# Reshaping a nanobody against a ChrR cupin-like domain

The target is a bacterial ChrR cupin-like domain protein.

Target sequence: MTSQKEHKEFHSVDMDDEGWHSPPGYPLEIEQKILAGSLDENHMTGNRTRLLRFKPGAYTTMPFVHDYWEEVYLISGDLVVGGADDAQRASSFSSNTYACRPPGVYHGPFRSETGCLLLEFHYYSGPPAL

Starting nanobody, numbered sequentially along the chain: QVQLVESGGGVVQPGRSLRLSCAASGFTASINSMGWYRQAPGKQRELVARIFILLSKTNYADSVKGRFTISRDNSKNTMYLQMNSLKPEDTAVYYCAALVAPSPTTGEYHWGQGTQVTVSS

Every structure and outcome here is a computed prediction, and none has been tested at the bench.

## The loops around the target's P102 to Y106

Suppose N32L, L54E and G107A are introduced into the binder. What happens to its binding? It is predicted to weaken, so the starting design remains the current lead. There, N32 in CDR1 hydrogen-bonds to the backbone of target G104, L54 in CDR2 rests against target Y106, and G107 in CDR3 grazes target P102 and P103. Leucine cannot make asparagine's side-chain bond, and glutamate puts a charge beside an aromatic ring. Either could hurt, but the mutant has no reliable modelled pose to check.

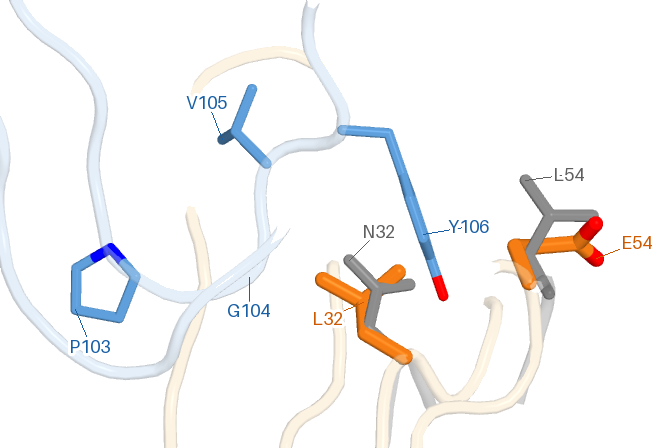
N32L and L54E overlaid on the current lead's pose, with old side chains in gray, new ones in orange, and target P103, G104, V105 and Y106 in blue. In every panel, a dashed line is a polar contact in that particular model; a bond that most other predictions lack is treated as absent in the text.

How does a mutant with N32M, R50K and L54F compare with the current lead? Its predicted affinity falls short. In CDR2, R50 forms salt bridges with target E41 and D67. Lysine keeps the charge, while the other substitutions remove N32's amide and add bulk near target Y106. The mutant's placement is uncertain, and the three effects cannot be separated.

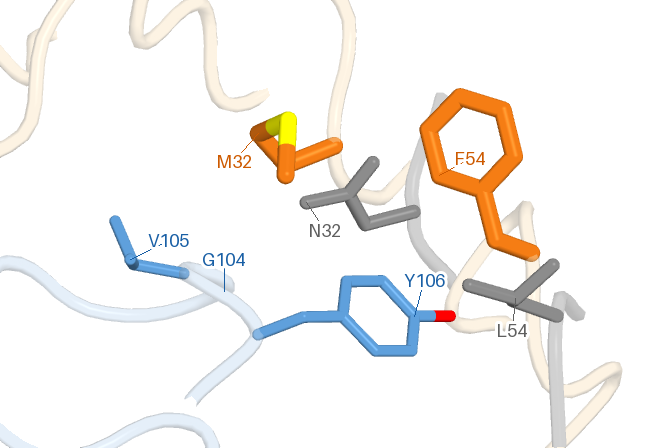
N32M and L54F beside target G104, V105 and Y106.

What's the likely effect of G107N alone? A loss in predicted binding. The glycine only skims target P102 and P103, so lost contacts explain little. A polar amide may be a poor partner for two nonpolar proline rings, though no dependable complex emerges to confirm it.

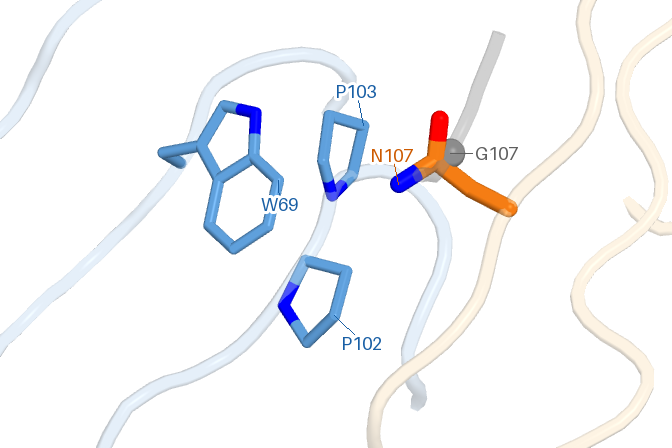
G107N overlaid on the current lead's pose, near target W69, P102 and P103.

If the binder takes on N32S, A101L and P102L, what happens? Binding is expected to weaken, with no settled pose. Serine may be too short to reproduce N32's bond to target G104. In CDR3, A101 has no lasting contact to lose, but the binder's P102 leans on target V105, and replacing that proline could also loosen the loop.

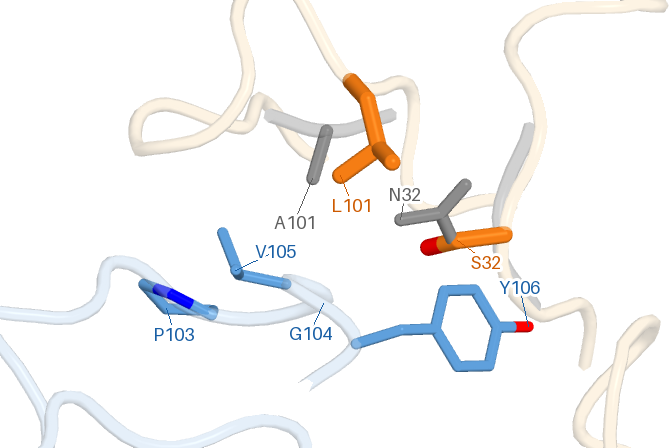
N32S and A101L overlaid on the current lead's pose, near target P103 to Y106.

How does the combination of I53S, A101P and G107Y measure up? It trails the current lead in predicted affinity. I53 in CDR2 only brushes target Y106, and the other two positions contribute little contact. Proline might constrain CDR3 awkwardly, or tyrosine might crowd the target's prolines, but without a trustworthy pose the cause stays open.

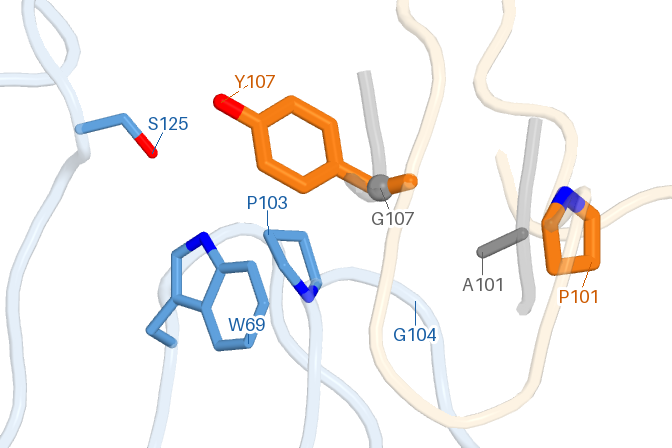
G107Y and A101P overlaid on the current lead's pose, near target W69, P103, G104 and S125.

## CDR2, CDR3 and the target's M62 to D67

What should we expect from F52V, K57Q and A101S? A drop in computed binding. The binder's F52 lies across target V65, H66 and D67, while K57 hydrogen-bonds to the backbone of V65. Valine covers much less surface than a phenyl ring, making it a plausible culprit, although glutamine's shorter reach could matter too. The mutant cannot be placed with confidence.

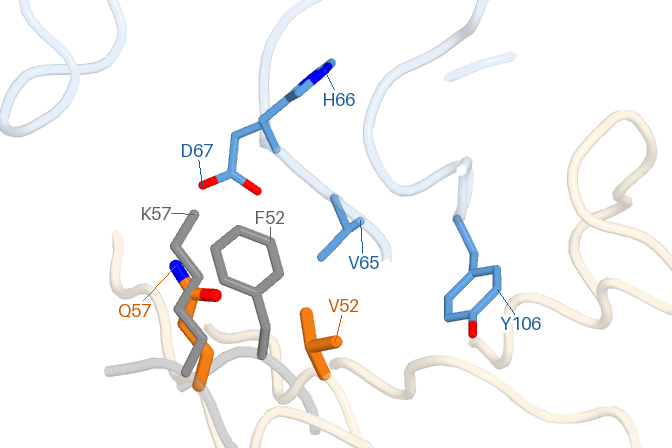
F52V and K57Q beside target V65, H66, D67 and Y106.

Suppose L55Y, A101L and S103F go in together. How does binding respond? It is predicted to weaken, and the pose becomes uncertain. The binder's L55 sits against target P63 and Y106, where a rigid tyrosine may fit less well. Neither A101 nor S103 touches the target consistently, so any cost of enlarging them might come from crowding or a change in CDR3's shape.

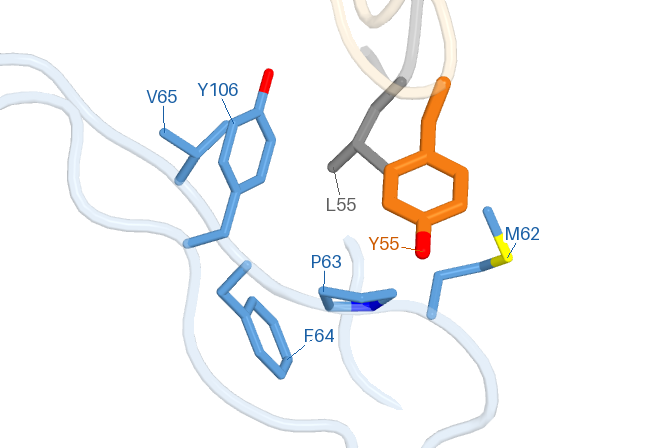
L55Y beside target M62, P63, F64, V65 and Y106.

How does a mutant carrying K57F, A101M and G107P compare? It outperforms the starting design in predicted affinity and becomes the current lead, with all three substitutions carried forward. F57 trades lysine's hydrogen bond for contact with target M62, P63, V65 and Y106, a largely hydrophobic patch that suits a phenyl ring. M101 reaches target P102, and P107 settles against target W69 and P103.

Neighbors shift too. The binder's F52 gains contact with target G104 and Y106, including a backbone hydrogen bond to Y106, while L54 loses its own. N32 no longer rests on target Y106, and L99 leaves target D67. Broader nonpolar contact probably explains the gain, but this mutant alone cannot divide the credit.

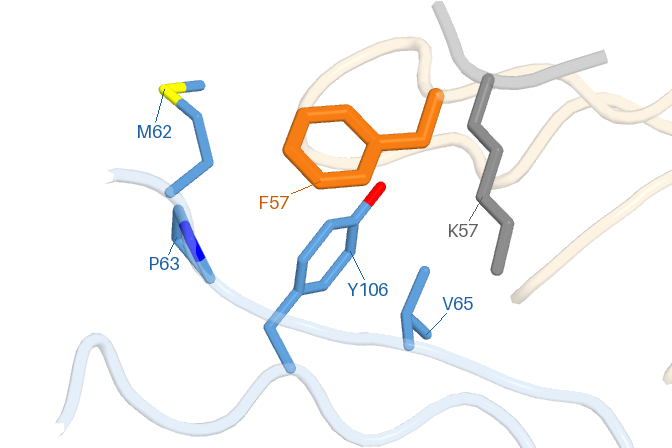
K57F beside target M62, P63, V65 and Y106.

What's the likely effect of F52H, F57Y and Y109V? A large loss in predicted binding, with no convincing pose. Histidine offers a smaller, more polar ring to target V65, H66 and D67. Tyrosine brings a hydroxyl to the hydrophobic patch under F57, and valine may not reach target M44 as Y109 in CDR3 does. Any of these could contribute.

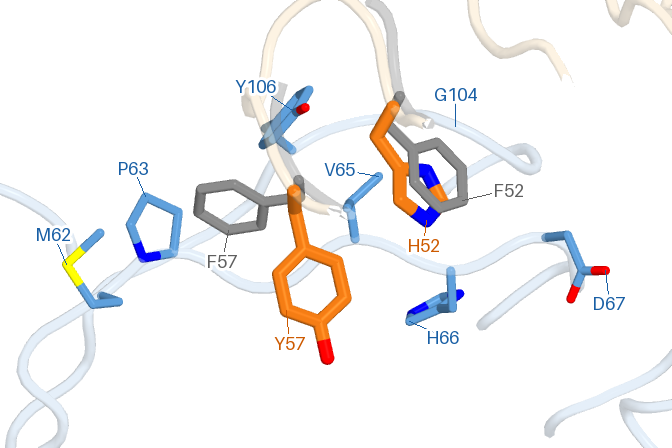
F52H and F57Y overlaid on the current lead's pose, near target M62, P63, V65, H66, D67, G104 and Y106.

What happens if F57K restores the original lysine? Predicted binding weakens sharply, and the complex is no longer well defined. Because M101 and P107 stay in place, this isolates F57 as important to the current lead. A flexible, charged side chain apparently cannot stand in for the ring against target M62, P63, V65 and Y106.

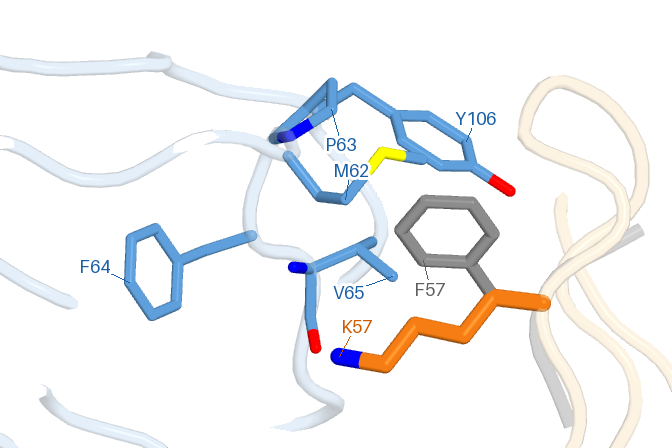
F57K overlaid on the current lead's pose, near target M62 to V65 and Y106.

Where does a mutant with F52L, F57Y and L99E stand? Far below the current lead in computed affinity. It removes the ring at binder position 52, adds a hydroxyl at 57, and replaces the leucine touching target P103 with an acid. That charge may be costly to bury, especially near target D67, but no reliable pose shows which substitution matters most.

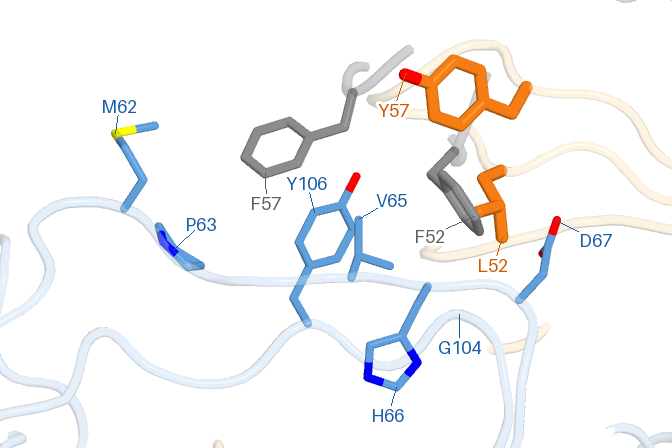
F52L and F57Y beside target M62, P63, V65, H66, D67, G104 and Y106.

What does Y109E do on its own? It causes a steep fall in predicted binding and leaves the pose unresolved. The binder's Y109 rests on target M44, and in the starting design it also hydrogen-bonds to target D67. Glutamate probably sacrifices the favorable pairing of an aromatic ring with methionine, and the nearby aspartate may repel it.

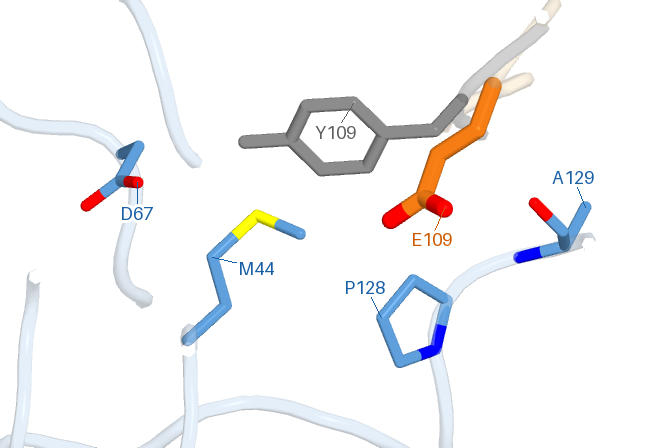
Y109E overlaid on the current lead's pose, near target M44, D67, P128 and A129.

Suppose CDR2 receives I53R, L55V and F57L. What becomes of binding? It is expected to be much weaker. L55 and F57 both lie against target P63 and Y106, and shrinking them together may leave that surface poorly covered, even though both stay hydrophobic. Arginine also adds a charge at the fringe. With no secure placement, these remain inferences.

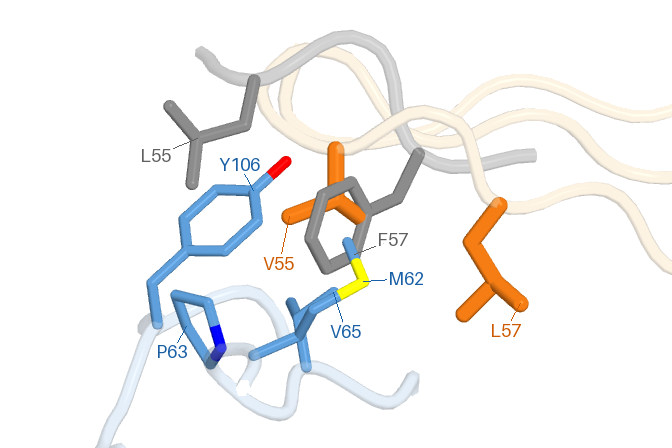
L55V and F57L beside target M62, P63, V65 and Y106.

How does the F52W mutant compare with the current lead? It comes out ahead in predicted affinity, and W52 is kept. Tryptophan retains the contacts with target V65, H66, D67 and G104 but gives up Y106, whose hydrogen bond returns to the backbone of the binder's L54. Elsewhere, F57 loses target P63, M101 loses target P102, and W111 loses target A129. The larger ring may fit its surface more snugly, though the contacts alone do not explain the gain.

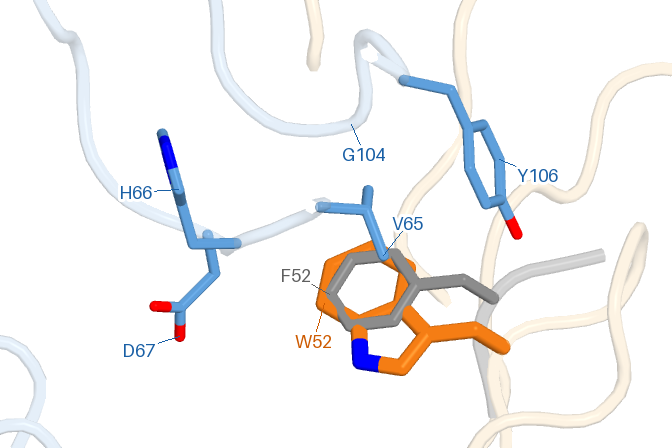
F52W beside target V65, H66, D67, G104 and Y106.

## Around the target's D67 and its paired prolines

What's the likely effect of N32A, R50K and T105D? A gain in predicted binding, making this mutant the current lead. A32 gives up the hydrogen bond to target G104, K50 keeps the salt bridge to target D67, and D105 in CDR3 just grazes target P102. The binder's M101 now meets target P103 and G104, framework E46 meets target H43, and L54 again loses its bond to target Y106.

A smaller residue at 32 may make room for M101, but no substitution is isolated here. R50K also appears in an earlier mutant with weaker predicted binding, a reminder that a group's outcome is no verdict on each member.

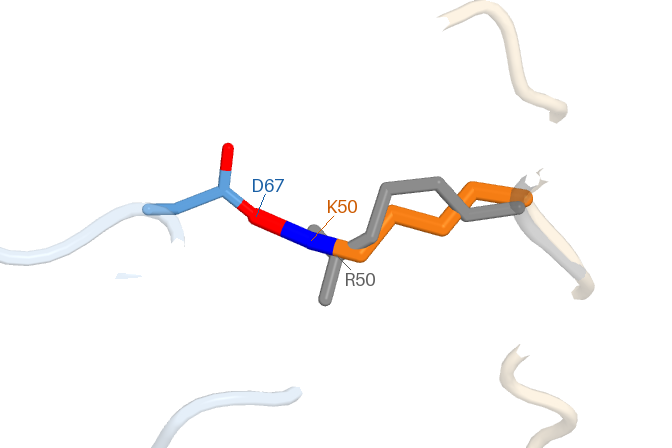
R50K beside target D67.

If F57I, M101A and P107Y are introduced, what happens? Predicted binding weakens greatly, and the current lead stands. I57 only skims target V65 and Y106 and loses M62, while A101 no longer reaches target P103 and G104. Y107 keeps contact with target P102 and P103 and adds V105. The losses at 57 and 101 therefore look like the more probable cause.

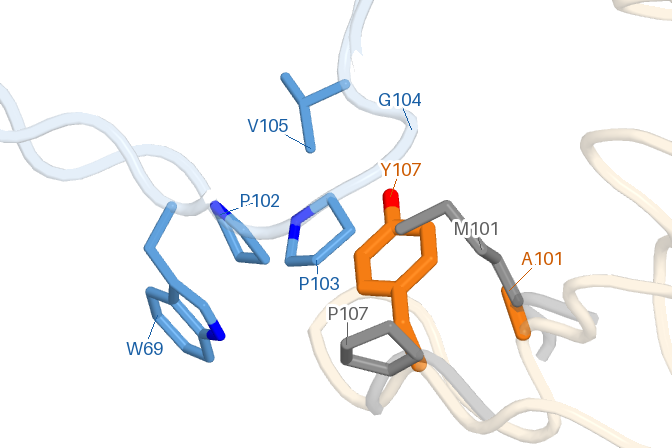
P107Y and M101A beside target W69 and P102 to V105.

## The interface as a whole

The best design carries N32A, R50K, F52W, K57F, A101M, T105D and G107P. It is predicted to bind far better than the starting nanobody, with a confidently modelled interface.

Final sequence: QVQLVESGGGVVQPGRSLRLSCAASGFTASIASMGWYRQAPGKQRELVAKIWILLSFTNYADSVKGRFTISRDNSKNTMYLQMNSLKPEDTAVYYCAALVMPSPDTPEYHWGQGTQVTVSS

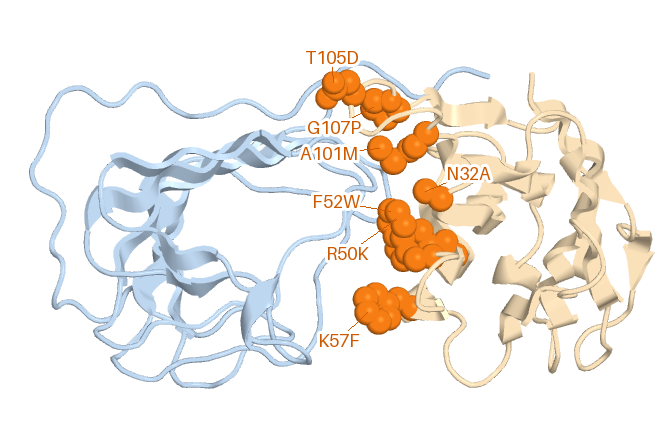
The final complex, with the target in pale blue, the binder in pale orange, and side chains that differ from the start as orange spheres.

The predictions favor broad hydrophobic coverage from CDR2. Single substitutions support phenylalanine at binder position 57, against target M62, V65 and Y106, and tryptophan at 52, across target V65 to D67 and G104. Leucines at 54 and 55 add cover around target Y106. In CDR3, nonpolar L99, M101 and P107 gather around target P103, though their individual contributions are less certain.

Target D67 is served by a positive charge at binder position 50 and by hydrogen bonds from Y109, whose ring also meets target M44. The unchanged framework completes the interface: Y37, Q44, E46 and L47 engage target N42 to M44, while R45, Y95 and W111 engage target P128 to L130.

The predictions argue most directly against lysine at 57, glutamate at 109 and asparagine at 107. Combined substitutions also caution against smaller side chains at 52 or 57, tyrosine at 57, and an acid at 99. Overall, they favor aromatic rings on the target's nonpolar patches and complementary partners for its D67, even at the cost of a hydrogen bond elsewhere.